The target is a DUF6795 domain-containing protein from Teredinibacter turnerae.

Target sequence: MPKNTFAVDCLYSSISGVIRLNGVAAEGATITRTASKAHVRGDVRDETKTEKEGVFYLPAVFERSILSRVLPMEFAVSQKIIVIYEGNEFDLWLGVKRQREENAEAKGQPLVVECRLEEELNQK

Starting nanobody binder, numbered sequentially along the chain: EVKLVESGGGLVQPGGSLRLSCAASGSISNFLLMGWYRQTPGKQRDLVADIVINGSPHYGDSVKGRFTISRDNTKNTVYLQMNSLKPEDTAVYYCYGITLGLAKYWGQGTQVTVSS

All structures and changes in binding here are predictions, not measurements.

What do G101S and L102S, both in CDR3, do to complex formation? It is predicted to be strongly disfavoured, so the starting design remains the reference, the best design so far. Gly101 only grazes the target's Tyr57, but Leu102 rests against Glu51, Val55, Phe56 and Tyr57. The mutant has no reliable placement. Losing leucine's hydrophobic bulk is a plausible cause, though the two changes cannot be separated.

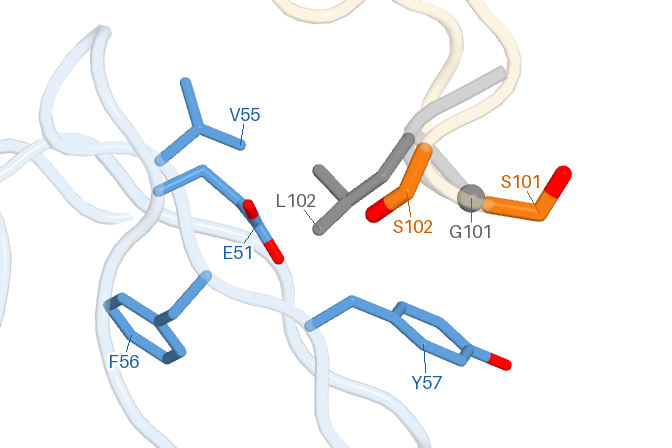
G101S and L102S by the target's Glu51, Val55, Phe56 and Tyr57, with old side chains gray, new ones orange and target residues blue. Each close-up shows one of several predicted models, with close polar atoms joined by dashes; the text counts only contacts that most of the models share.

Is L100Q with L102I a gain, a loss or neutral for binding? Neutral, by prediction, and neither is kept. Ile102 preserves leucine's contacts, suggesting that another aliphatic side chain fits. Leu100 touches the target's Ser16 and Pro110 and makes a backbone hydrogen bond to Ser16. Gln100 loses that bond and only skims the surface, at no evident net cost.

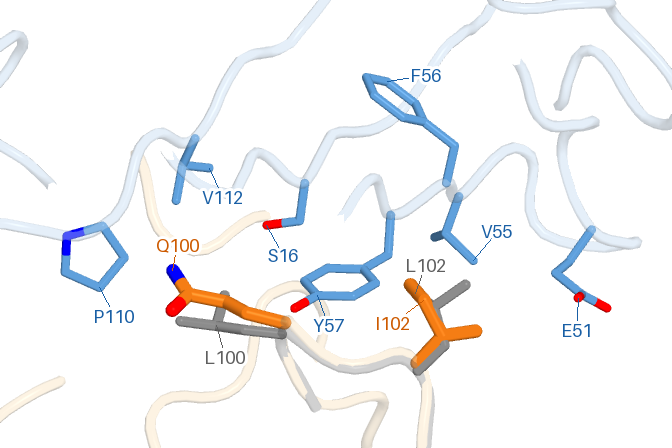
L100Q and L102I with target residues including Ser16, Val55, Tyr57 and Pro110.

Does H58Y, in CDR2, make the nanobody bind better? No, predicted binding is far worse. His58 lies against the target's loop residue Gly23 and hydrogen-bonds to its backbone. The mutant cannot be positioned with confidence, perhaps because tyrosine is too long for this close approach.

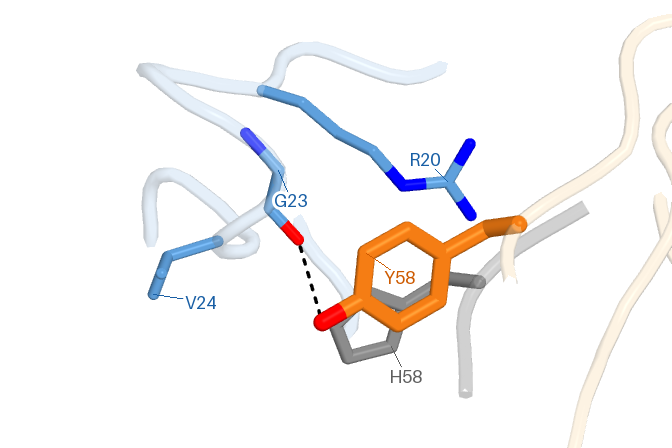
H58Y near the target's Arg20, Gly23 and Val24.

True or false: I98L weakens the binder. True, it is predicted to become much weaker. Ile98, in CDR3, sits against the target's Glu53 and Val55, and the mutant yields no dependable complex. Leucine is the same size but branches farther from the backbone, so shape may matter here.

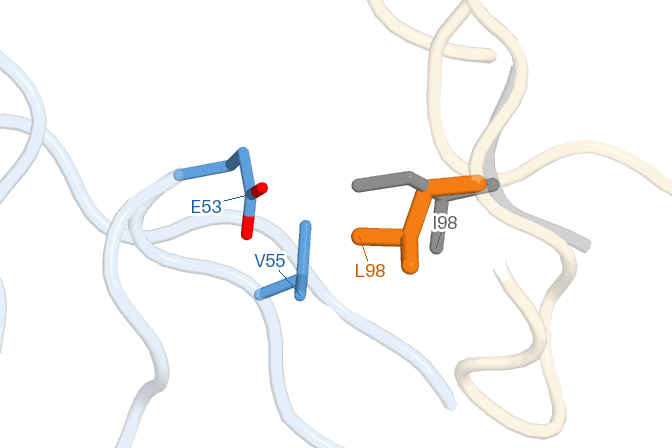
I98L overlaid on the reference pose, with the target's Glu53 and Val55.

Does K104R leave binding intact? Yes, predicted binding improves, and this mutant becomes the reference. Both side chains form salt bridges from CDR3 to the target's Glu51 and Glu53, while the binder's Ile98 loses touch with Val55. Arginine's broad charged group may span the acids better, but the contacts alone do not explain the gain.

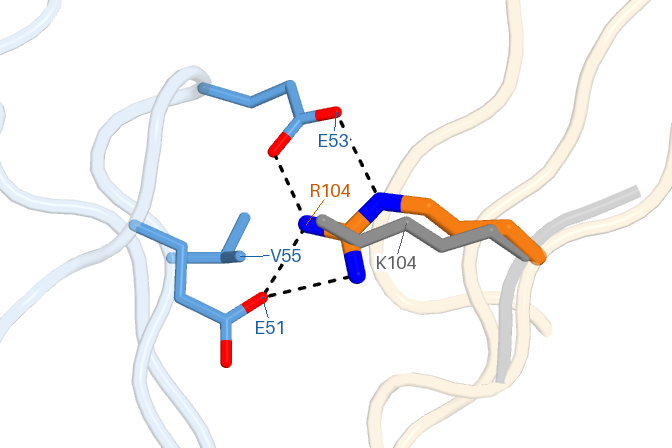
K104R with the target's Glu51, Glu53 and Val55.

Does L32A, in CDR1, weaken binding? Yes, in the prediction it does. Leu32 covers the target's strand residues Ser16, Gly17, Val18 and Val55, whereas alanine merely brushes Ser16 and Val112, probably leaving this patch underfilled. The binder's Asn54 and Ser56 also lose their hydrogen bonds, and new contacts from His58 and Tyr96 do not make up the difference.

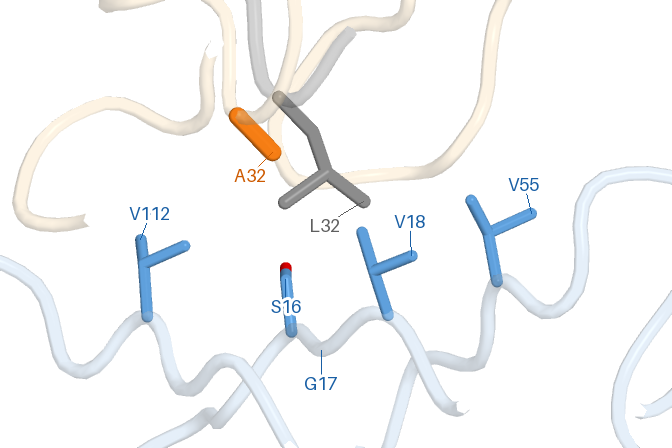
L32A over the target's Ser16, Gly17, Val18, Val55 and Val112.

How does H58N affect complex formation? It is predicted to be favoured, and the change joins the reference. Asparagine keeps histidine's hydrogen bond to the backbone of the target's Gly23 and adds contact with Arg20. Given the tyrosine result, a compact polar side chain seems to suit this spot.

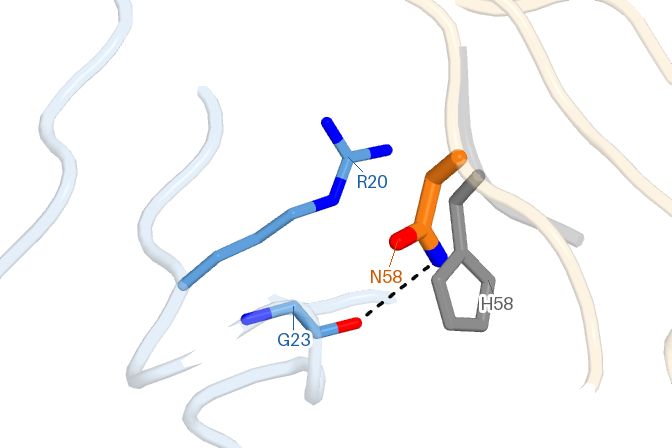
H58N beside the target's Arg20 and Gly23.

Gain, loss or neutral: V52L with L100Y? A predicted loss. In CDR2, Leu52 extends valine's contact with the target's Val18 to Val112 and Glu114. Tyr100 keeps its backbone bond and its contact with Pro110, but leans on Val112 instead of Ser16. Meanwhile the binder's Leu32 loses Gly17, Val18 and Val55, so added bulk from either change may dislodge it.

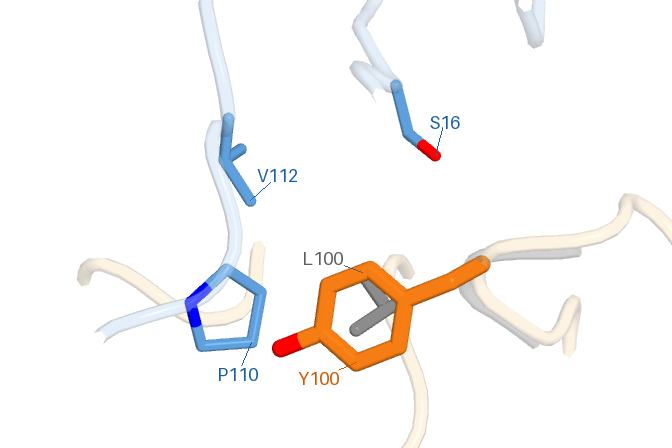
L100Y with the target's Ser16, Pro110 and Val112.

Does L32K improve binding? No, the mutant is expected to bind worse. Lysine still touches the target's Ser16 and Val55 and hydrogen-bonds to Ser16 and the backbones of Gly17 and Phe56, but gives up Val18. Those bonds probably cannot repay the cost of drawing a charge out of water.

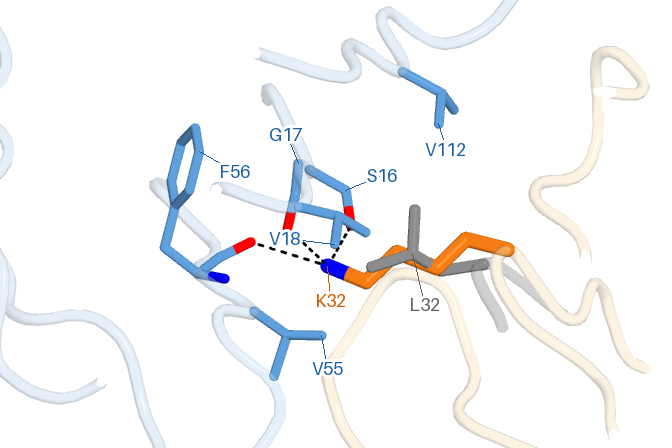
L32K among target residues including Ser16, Gly17, Val18 and Phe56.

True or false: S56G, in CDR2, makes a weaker binder. False; predicted binding hardly shifts, and the reference stands. Serine hydrogen-bonds to the target's Glu114 and Arg116, while glycine reaches only Glu114, through its backbone. The hydroxyl appears dispensable.

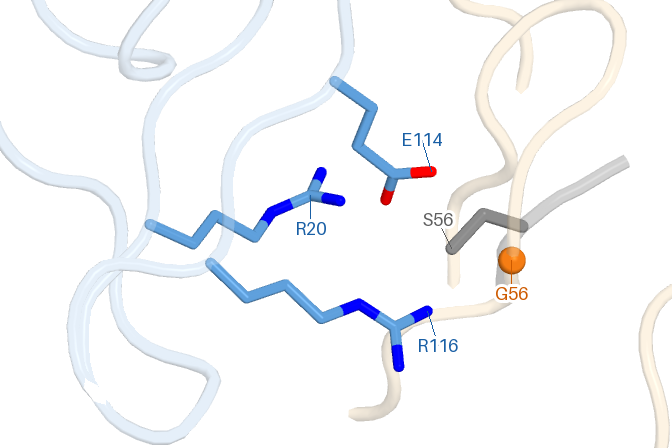
S56G near the target's Arg20, Glu114 and Arg116.

Does binding survive L32Q unharmed? No, it is predicted to be impaired. Glutamine touches the target's Val55 and bonds to the Gly17 backbone, but loses Ser16 and Val18. Other contacts rearrange, including the loss of the bond from the binder's Asn58 to Gly23. Like alanine and lysine, glutamine seems a poor substitute for leucine's nonpolar cover.

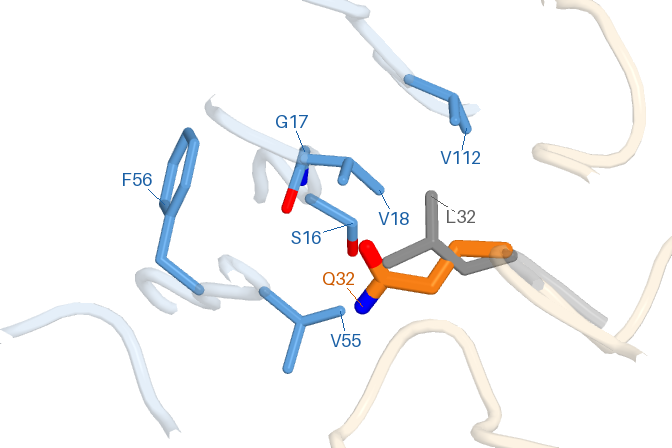
L32Q among target residues including Ser16, Gly17, Val18 and Val55.

Does S56N weaken binding? No, computed binding looks unaffected, and serine stays. Like glycine, asparagine replaces serine's bonds with a backbone bond to the target's Glu114. The binder's Asn58 also lets go of Gly23, without an apparent penalty.

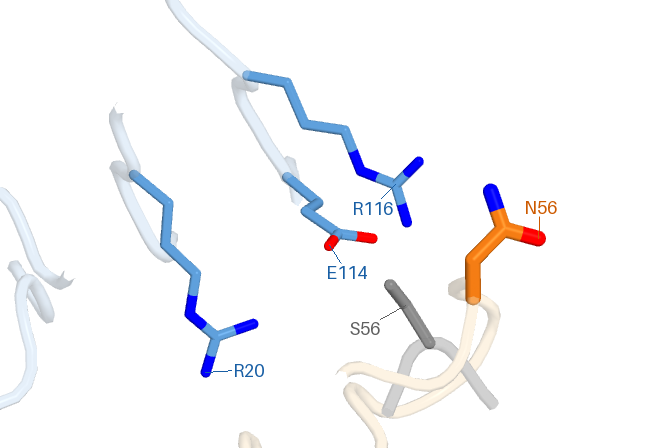
S56N near the target's Arg20, Glu114 and Arg116.

What do S56Y and R104E together do to complex formation? It is predicted to be disfavoured. Tyr56 lies against the target's Glu114 and Arg116, retaining a hydrogen bond only to Arg116. Glu104 forfeits the salt bridges to Glu51 and Glu53 and puts a negative charge near Glu53. That reversal is the likelier cause, though it is not tested alone.

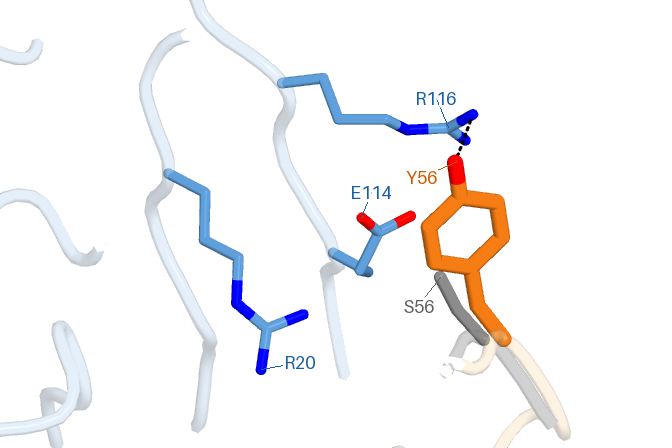
S56Y near the target's Arg20, Glu114 and Arg116.

Is L33F with S56Y a gain, a loss or neutral? The prediction is a loss. Leu33, in CDR1, rests against the target's Glu53, but phenylalanine only grazes Glu53 and Arg20, suggesting a poorer fit. Tyr56 touches Glu114 and Arg116 without serine's hydrogen bonds, and the binder's Asn58 loses its bond to Gly23.

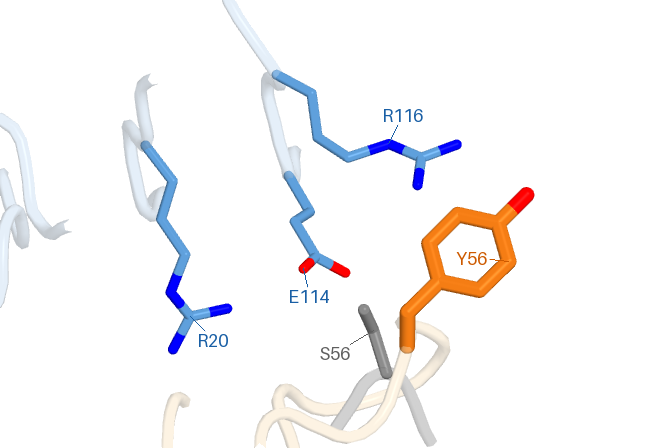
S56Y with the target's Arg20, Glu114 and Arg116.

Do Y96R and G101M, both in CDR3, make the nanobody bind better? Yes, predicted binding goes up, and both enter the reference. Tyr96 has no lasting contact, whereas arginine forms a salt bridge with the target's Glu53. Methionine settles against Tyr57, which glycine scarcely reaches. Either the charge pairing or the added nonpolar contact could be responsible, or both.

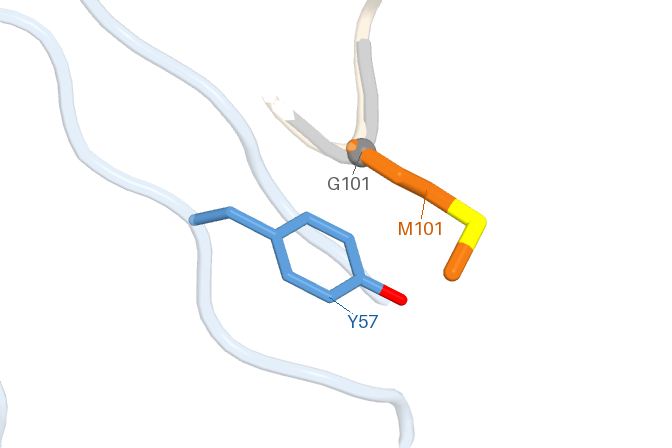
G101M beside the target's Tyr57.

True or false: S56Y alone weakens the binder. False; predicted binding stays about level, and the change is not kept. Tyrosine trades serine's hydrogen bond to the target's Arg116 for close contact with it, and bonds to Glu114 through its backbone. This tolerance points to R104E and L33F in the earlier losses, although the reference has since changed.

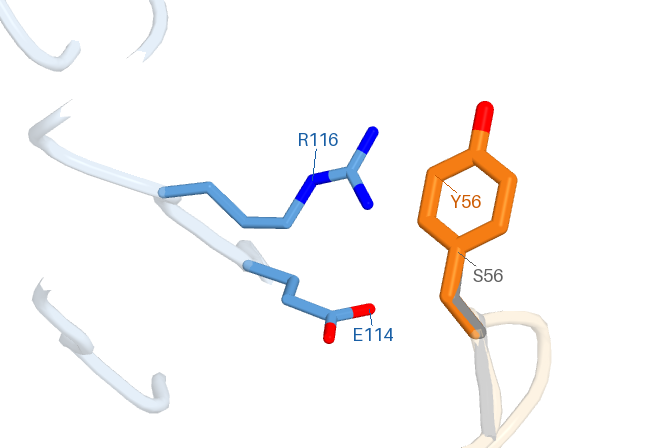
S56Y with the target's Glu114 and Arg116.

Does I53L, in CDR2, leave binding intact? Yes, it is essentially untouched in the prediction, and isoleucine stays. Both side chains meet the target's Val112, so this hydrophobic contact seems less particular about branching than the binder's position 98.

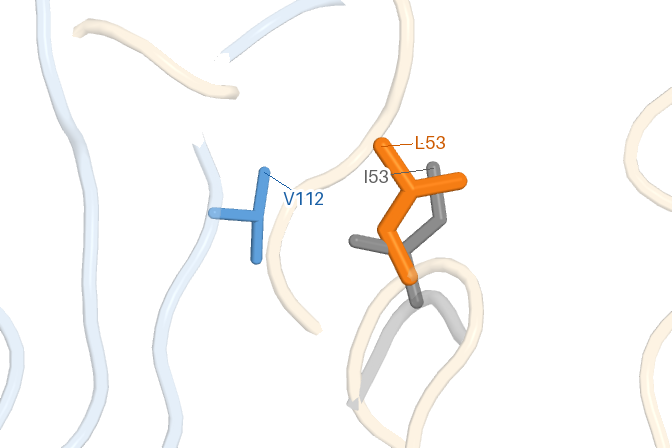
I53L against the target's Val112.

Do D50W and S56Y together weaken binding? Yes, the predicted drop is large. Asp50, in CDR2, forms a salt bridge with the target's Arg20, while bulky, uncharged tryptophan contacts Glu53 instead. The binder shifts, Tyr56 leaves Arg116 and only brushes Glu114, and Asn58 loses its bond to Gly23. Since S56Y alone is neutral on this reference, D50W is the probable cause.

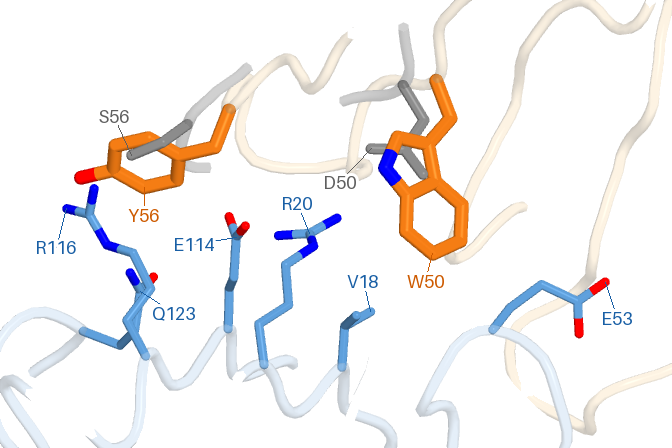
D50W and S56Y with target residues including Arg20, Glu53, Glu114 and Arg116.

The best design carries K104R, H58N, Y96R and G101M. It has a confidently modelled interface and is predicted to bind far better than the start.

Final sequence: EVKLVESGGGLVQPGGSLRLSCAASGSISNFLLMGWYRQTPGKQRDLVADIVINGSPNYGDSVKGRFTISRDNTKNTVYLQMNSLKPEDTAVYYCRGITLMLARYWGQGTQVTVSS

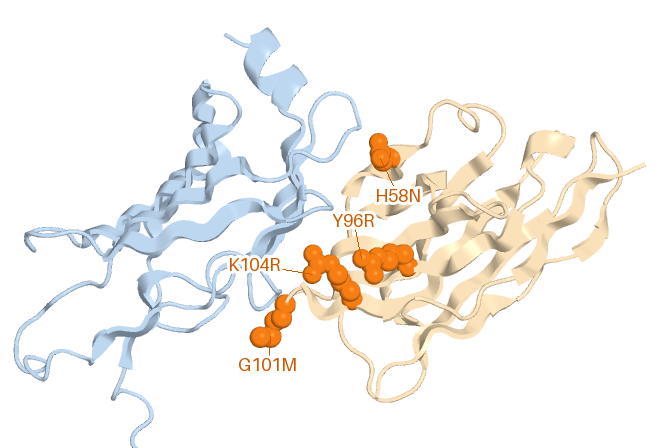
The final complex, with the target pale blue, the binder pale orange and side chains that differ from the start as orange spheres.

The predictions favour a binder that matches the target's charges. Arg104 faces the target's Glu51 and Glu53, Arg96 (introduced with Met101) also meets Glu53, and Asp50 pairs with the target's Arg20. A compact polar Asn58 fits beside Arg20 and the Gly23 backbone.

They also favour well-fitted hydrophobic side chains: Leu32 over the target's Val18 and Val55, Ile98 against Glu53, leucine or isoleucine at 102 along Val55 to Tyr57, and possibly Met101 on Tyr57. The binder's position 56 accepts varied side chains, and 53 takes isoleucine or leucine.

The predictions argue against small or polar residues at binder position 32, tyrosine at 58 and leucine at 98. On the less direct evidence of paired changes, they also discourage an acid at 104, tryptophan at 50, phenylalanine at 33, serines at both 101 and 102, and extra bulk at both 52 and 100.